Designing an antibody Fv against a VOC domain-containing protein

Our target was a VOC domain-containing protein. The site was a patch of strands and loops, with aromatic side chains on the strands and acidic ones in the loops.

Here is the target: MYDHIGLRVRNLDASVRFYTAALAPLGHILCCKDETSAGLGPKGEPALWLYLDTTSTKGAAHIAFRANDHTAVARFHSEGLKAGGTDNGGAGPRADYGPTYYAAFLIDPDGNNIEAMSQ

And here is the starting Fv: VH: QVQLQQPGAELVKPGASVKLSCKASGYTFTPDYMHWVKQRPGRGLEWIGRILPLFGIVAYNEKFKSKATLTVDKPSSTAYMALSSLTSADSAVYYCARQELKNMFAMAYWGQGTTLTVSS VL: QAVVTQESALTTSPGETVTLTCRSSTGAVTDESYLNWVQEKPDHLFTGLIGGTSNRVPGVPARFSGSLIGDKAALTITGGQTEDEAIYFCALLYNGQYVFGGGTKLTVL

Modelled complex:
């Protein structure tokens, strides 16, 4: 399992708003923030690090977060859309990925492909 | 145990450049910042800047933007600060400090400092 | 530009409680100021004490606590000891840049 992920972000406040909203249904919170950096994850366990870099190019990462159930996947999608995410696939079965695979996809403020999934 | 190792002293002539080193040991936690701080005798601390080794993202005190350049060598876990066009005003003790983001951005660990003397 | 102001010197006695303060010229110090408290002991021995408003660095004695009092940050030493004689600096983040205070020389008599 990964220890942490670091992302460069062009607008920290926008990315904090997006990830805080989108990942809350998955049990993640904003653990710490200053003007140029933020850490998100389960309480006391920041592992997604956002670093302000206004010169950064468009993001090209794909990240899938584990969700506990289909409701969490659906709420990831709906809450992320409300908080500045762009739709990249609504919550639903993804049979091509596996018989019980259930996922939703968003584009974050920097263009990264962000997924929540459950099996 | 986290340790930041700096050379004890550097002697340079006015107009020259110097590159100060700060070697980290005891862990290699890459999400954290390395800061550089200047202290002159009888004066407080002046923040020079910080660098994020993970991405090379730098921030400088405006006062030092034309004086200091912060870099890292990730394979050796060493941060560097280059100081250019040295004058007697640059004579000071220079510290590196590691800011631990997981500890609410505390500058928890400091090097012992390098005493830079700029003398004709 | 932000100016960070601290008491220049304070005197206390062993067993007494003393509070050091940190004020910003730009307004009230808040949780979003992301303060640092740092201790300098003789021979340039620097140690971080507090990150943010109140987060004690692991290994720092529990007698050190951070808080906000009014519009200032505060470092309180409860039951001070002779080894607490040191210079204490605060730093705050302003516009992506850290600004250190002038430092408080604490004398323990």
């Amino acid at each position: 399992m990964y220890d942490h992920i670091g992302l460069r972000v062009r607008n920290l406040d926008a990315s904090v708003r997006f990830y805080t909203a989108a990942l809350a249904p998955l049990g993640h919170i904003l653990c710490c923030k200053d003007e140029t950096s933020a850490g998100l994850g389960p309480k006391g366990e920041p592992a997604l690090w956002l670093y302000l870099d206004t010169t950064s190019t468009k993001g090209a990462a794909h990240i899938a977060f584990r969700a506990n159930d289909h409701t969490a996947v659906a709420r990831f999608h709906s809450e992320g859309l409300k908080a500045g995410g762009t739709d990249n696939g609504g919550a639903g079965p993804r049979a091509d990925y596996g018989p019980t695979y259930y996922a939703a996809f968003l584009i974050d403020p920097d263009g990264n492909n962000i997924e929540a999934m459950s099996q | 145990q986290v340790q930041l190792q700096q050379p004890g002293a550097e002697l340079v002539k006015p107009g020259a450049s110097v590159k100060l080193s700060c070697k980290a040991s005891g862990y290699t936690f890459t999400p954290d910042y390395m800061h550089w701080v200047k202290q002159r005798p009888g004066r407080g601390l002046e923040w020079i800047g910080r660098i994020l080794p993970l991405f090379g993202i730098v921030a400088y005190n405006e006062k030092f933007k034309s004086k200091a350049t912060l870099t890292v060598d990730k394979p050796s876990s060493t941060a560097y600060m280059a100081l250019s066009s040295l004058t007697s005003a640059d004579s000071a003790v220079y510290y590196c400090a590691r800011q631990e983001l997981k500890n609410m951005f505390a500058m928890a660990y400091w090097g012992q400092g390098t005493t830079l003397t700029v003398s004709s | 530009q932000a100016v960070v102001t601290q008491e220049s010197a304070l005197t206390t006695s062993p067993g007494e409680t003393v509070t050091l303060t940190c004020r910003s010229s730009t307004g009230a110090v808040t949780d979003e100021s992301y303060l640092n408290w740092v201790q300098e002991k003789p021979d340039h021995l620097f140690t971080g004490l507090i990150g943010g408003t109140s987060n004690r660095v692991p290994g720092v004695p529990a007698r050190f606590s951070g808080s906000l009092i009014g519009d200032k940050a505060a470092l309180t030493i409860t039951g001070g000891q002779t080894e607490d004689e040191a210079i204490y600096f605060c730093a705050l983040l302003y516009n992506g840049q850290y600004v250190f205070g002038g430092g408080t020389k604490l004398t323990v008599l």

All the structures and outcomes that follow were computed, and none was tested at the bench. Binder residues carry H: for the heavy chain or L: for the light chain, while target residues have no prefix. Numbering is sequential along each chain.

At the start, the heavy-chain loops covered the target's H4, W49 and Y51. H:R50 formed a salt bridge with D34, and the light chain met the stretch from K33 to E35. This Fv was the first working design, and each variant was built on, and compared with, the working design of the moment.

1. The first variant paired H:T30N with L:G96F, and predicted binding was essentially unchanged. In CDR-L3, phenylalanine kept glycine's backbone hydrogen bond to E35 and added packing against E35 and T36. In CDR-H1, asparagine only grazed H4, as threonine had. The extra contact brought no evident gain, and neither substitution was kept.

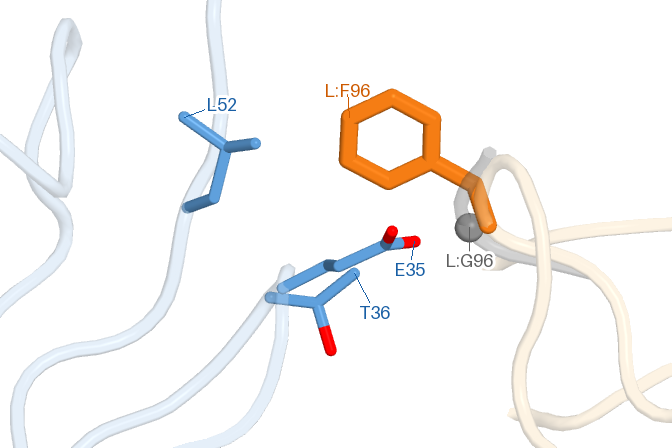
L:G96F is shown with the old residue in gray, the new in orange, and target E35, T36 and L52 in blue. These views use one predicted model apiece and draw its polar contacts as dashes; a bond that most other predictions lack is treated as absent in the text.

2. With H:T30N, H:L101P and H:M104G, the modelled interface deteriorated. In CDR-H3, the leucine had rested against W49 and the methionine had brushed C31 and C32. The variant could not be placed reliably and was dropped. Proline and glycine may have altered the loop's shape.

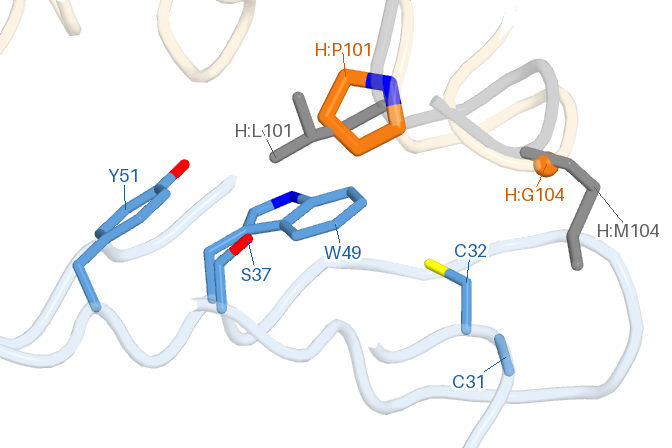
H:L101P and H:M104G appear with target C31, C32 and W49.

3. Next came H:P31I, H:L52P and L:G96F, together predicted to boost binding. In CDR-H1, isoleucine kept proline's contacts with H4 and W49 and its backbone hydrogen bond to Y51, and added nonpolar packing against that tyrosine. In CDR-H2, proline took over leucine's contact with Y51, while L:F96 lay against E35, T36 and target L52. Elsewhere, H:Y33 gained a hydrogen bond to T36, H:F55 reached L7 and H:K102 reached P46, suggesting a closer overall fit. All three substitutions entered the working design.

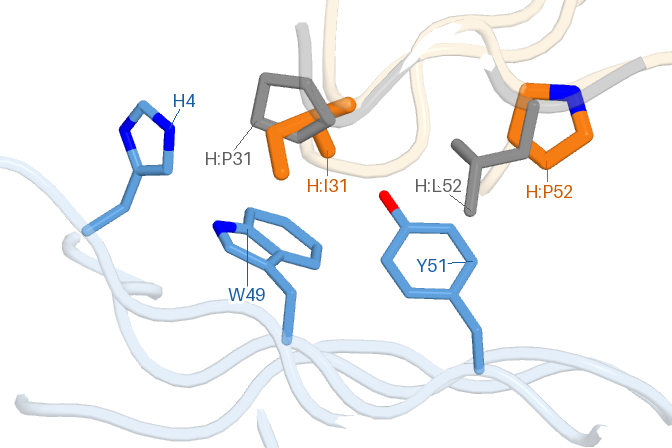
H:P31I and H:L52P are drawn beside target H4, W49 and Y51.

4. H:I57N, H:F105K and L:N95K were predicted to diminish binding sharply. H:I57 in CDR-H2 had touched R8 and D53, H:F105 in CDR-H3 had covered C32 through D34 and S37, and L:N95 had skimmed E35. Lysines might seem suited to an acidic loop, but no dependable complex emerged, perhaps because nonpolar packing was lost.

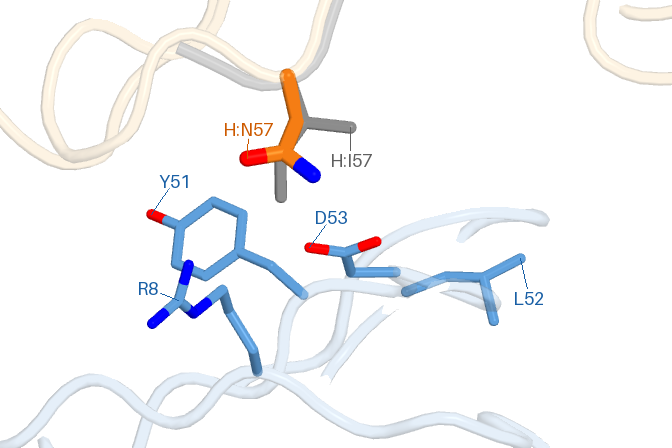
H:I57N is overlaid on the earlier pose near target R8 and D53.

5. The modelled interface deteriorated badly with H:I31V, H:I57V and H:L101W. The valines shortened side chains facing H4, W49 and Y51 in one case, and R8 and D53 in the other. Tryptophan added bulk where leucine had met W49 and Y51. Gaps or crowding are plausible, though the binding mode was uncertain.

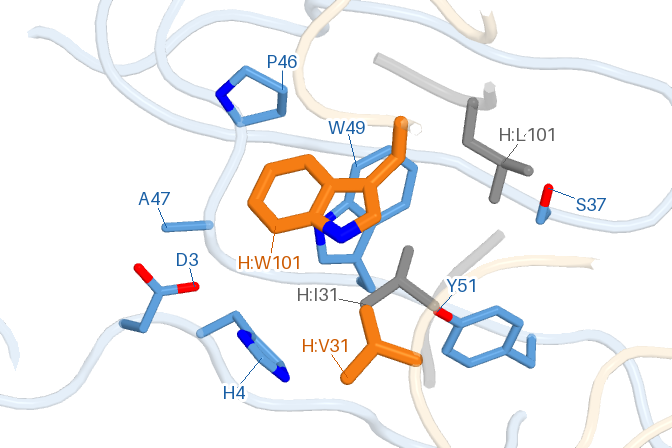
H:L101W and H:I31V appear with target H4, W49 and Y51.

6. Combining H:I31P, H:F55Y and L:Y34M greatly diminished predicted binding and left no trustworthy pose. Proline returned beside W49, a hydroxyl joined the ring that had covered G6 through R8 and Y51, and CDR-L1 lost its aromatic contact with K33 through E35. Any of these could have contributed.

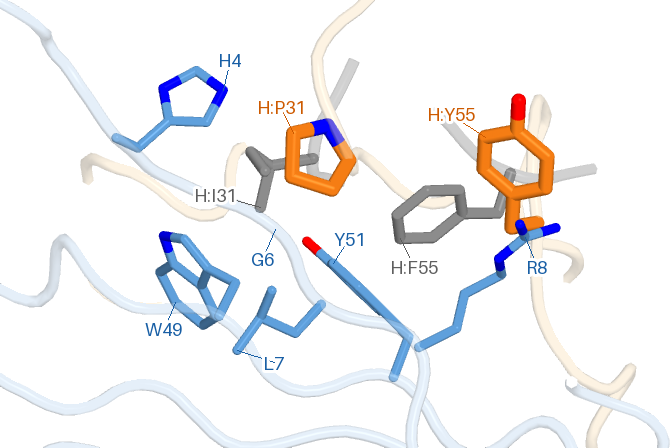
H:F55Y and H:I31P are shown near target G6, R8, W49 and Y51.

7. For H:R50Y, H:I57L and L:Y98R, the modelled interface deteriorated severely. H:R50 had paired with D34 and hydrogen-bonded to T36, and neutral tyrosine cannot form a salt bridge. An arginine at L:98, previously on the fringe of D34, apparently did not compensate. Without a reliable structure, the role of leucine near R8 and D53 remained unclear.

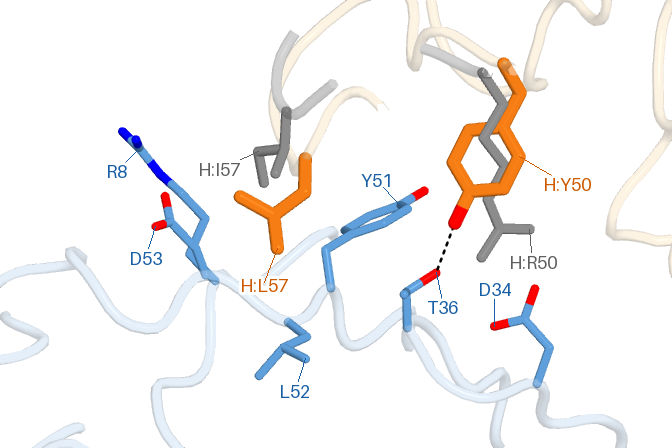
H:I57L and H:R50Y appear with target R8, D34, T36 and D53.

8. H:L101Y, H:F105R and L:F96K were predicted to diminish binding steeply, and the Fv's placement became doubtful. Tyrosine enlarged the residue facing W49 and Y51, while both phenylalanines along the acidic loop became positively charged. Added charge again seemed a poor exchange for ring packing.

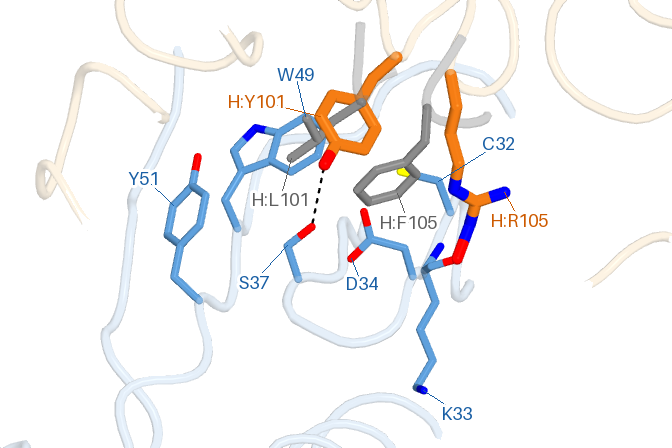
H:L101Y and H:F105R are drawn with target C32, D34 and W49.

9. With H:L54M, H:L101A and H:F105L, predicted binding diminished greatly. H:L54 had only brushed G6 and Y51, but the other substitutions shrank side chains lying against W49 and the stretch from C32 to D34. No clear pose was found. Size may matter here as well as nonpolar character. The working design was still variant 3.

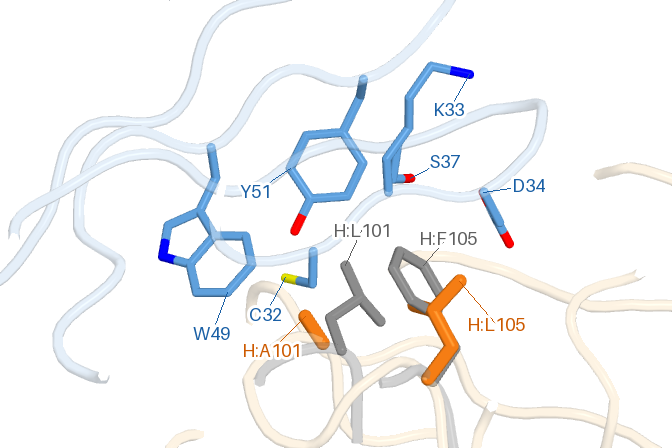
H:F105L and H:L101A are overlaid on the earlier pose near target C32, D34 and W49.

10. H:T30N, H:M104Q and L:V29I improved the modelled interface. Asparagine turned a glancing contact with H4 into a hydrogen bond, and glutamine traded methionine's packing against C32 for a hydrogen bond to the C31 backbone. L:29 had no steady contact before or after, and L:F96 slipped off target L52. The amides plausibly helped by finding polar partners, although H:T30N had made no such bond in variant 1. All three substitutions were carried forward.

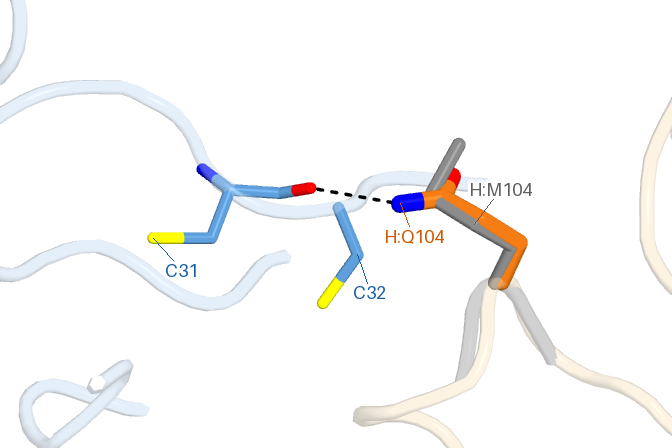
H:M104Q is shown beside target C31 and C32.

11. The set H:F55D, L:Y34H and L:Y98I was predicted to diminish binding drastically. Aspartate put a charge where a ring had covered G6 through R8 and Y51, histidine offered K33 through E35 a smaller ring, and isoleucine changed a marginal contact with D34. Lost packing is a likely cause, but the complex was too uncertain to show it.

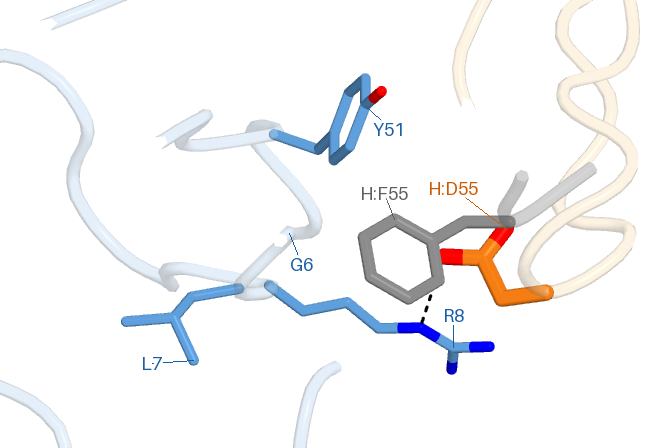
H:F55D appears with target G6, L7, R8 and Y51.

12. H:N103I and L:S33T were predicted to boost binding. Neither position, in CDR-H3 and CDR-L1 respectively, touched the target steadily before or after, though L:N95 gained a backbone hydrogen bond to E35. Their own contacts did not explain the gain, which may have been indirect. Both joined the working design.

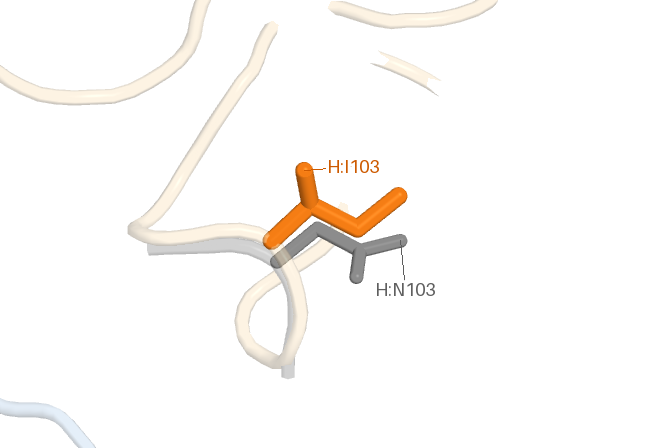
H:N103I is shown with no target residue near enough to draw.

13. With H:I31F, H:L101F and L:L93V, the modelled interface deteriorated sharply and the pose became unreliable. Rings replaced both aliphatic side chains against W49, and valine shortened the CDR-L3 residue touching D34 and E35. Crowding around W49 is one possible reading.

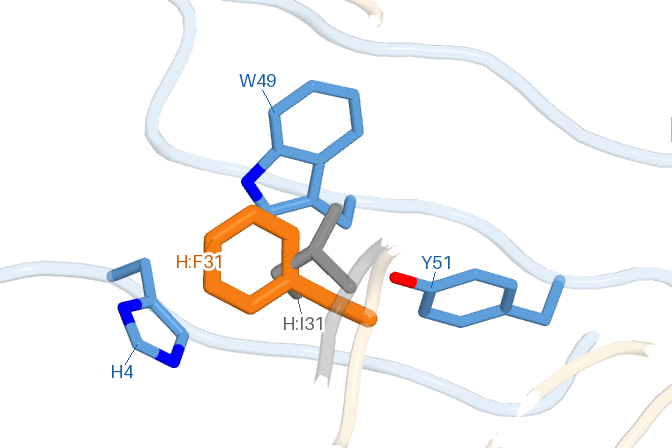
H:I31F is drawn beside target H4, W49 and Y51.

14. H:I31K, L:Y34V and L:F96A diminished predicted binding severely. Lysine brought charge to the contact with H4 and W49, and the light chain lost two rings that had lain against the loop from D34 to T36. Either could have hurt, but no credible complex was available to tell.

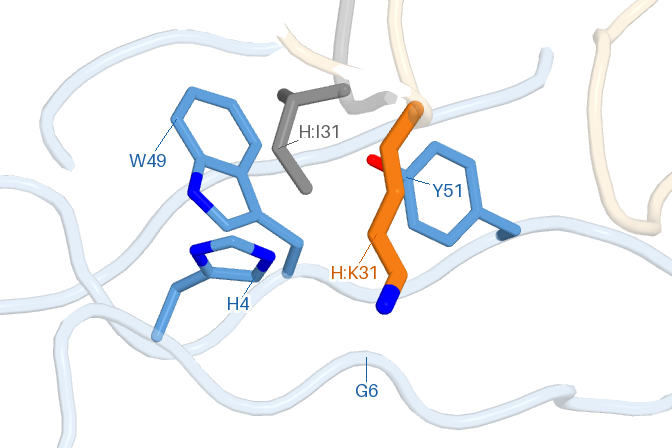
H:I31K appears with target H4, W49 and Y51.

15. H:P52L and L:F96G restored two starting residues, and the modelled interface deteriorated greatly. Leucine still touched Y51, and glycine kept the backbone hydrogen bond to E35. However, the ring's packing against E35, T36 and target L52, which it had regained, disappeared. H:Y33 also lost its hydrogen bond to T36 and its packing against S37. The pair seemed to help seat the Fv, though their shares could not be separated.

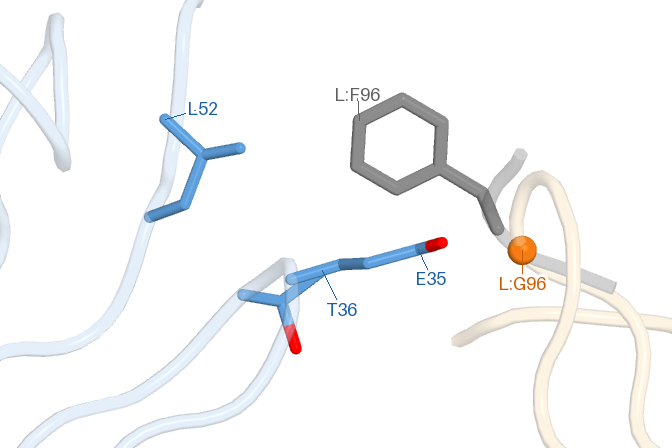
L:F96G is shown near target E35, T36 and L52.

16. H:I31P, H:L54E and H:Q104G were predicted to diminish binding heavily. Proline replaced the isoleucine against H4 and W49, glutamate put a charge near G6 and Y51, and glycine removed the side chain that had bonded to C31 and touched C32. With the pose unresolved, the cause stayed open.

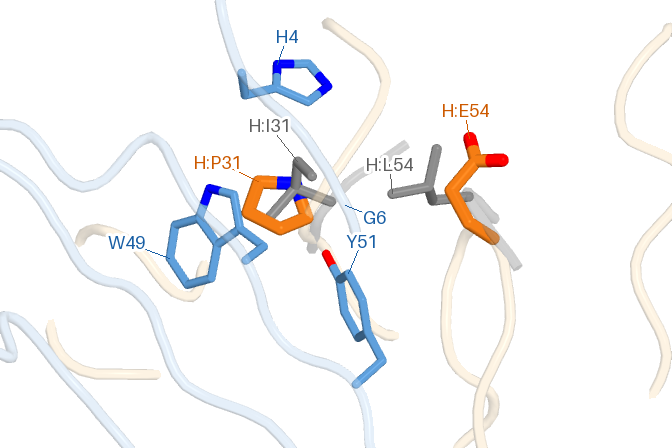
H:I31P and H:L54E appear with target H4, G6, W49 and Y51.

The best design overall was variant 12, with a confidently modelled interface and far better predicted binding than the start. It carried H:T30N, H:P31I, H:L52P, H:N103I, H:M104Q, L:V29I, L:S33T and L:G96F.

Here is its sequence: VH: QVQLQQPGAELVKPGASVKLSCKASGYTFNIDYMHWVKQRPGRGLEWIGRIPPLFGIVAYNEKFKSKATLTVDKPSSTAYMALSSLTSADSAVYYCARQELKIQFAMAYWGQGTTLTVSS VL: QAVVTQESALTTSPGETVTLTCRSSTGAITDETYLNWVQEKPDHLFTGLIGGTSNRVPGVPARFSGSLIGDKAALTITGGQTEDEAIYFCALLYNFQYVFGGGTKLTVL

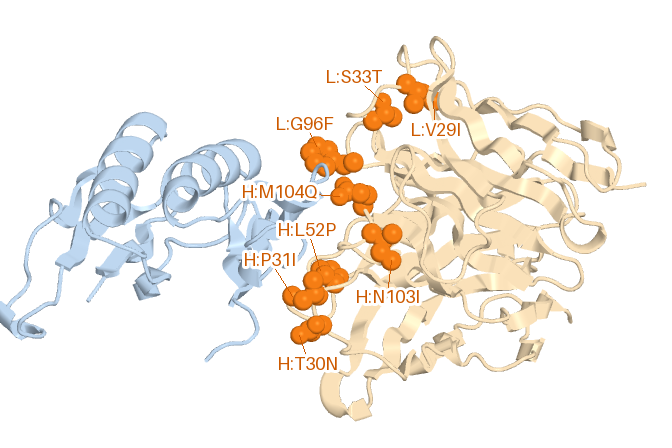
The final complex shows the target in pale blue, the binder in pale orange, and side chains changed from the start as orange spheres.

So what did this target want? Substitutions always came in groups, so lessons about single positions are inferences. Over the strands bearing W49 and Y51, the predictions favored closely fitted nonpolar residues: H:I31, H:P52, H:F55 and H:L101, with H:I57 nearby at D53. Around the acidic loop, they favored packing from the rings of H:F105, L:Y34 and L:F96, alongside L:L93. They favored polar groups that had specific partners: H:R50 with D34, H:Y33 with T36 and S37, H:N30 with H4, and H:Q104 with the C31 backbone. They argued against trading contact rings for charges or smaller side chains, resizing the residues against W49, and giving up the salt bridge to D34.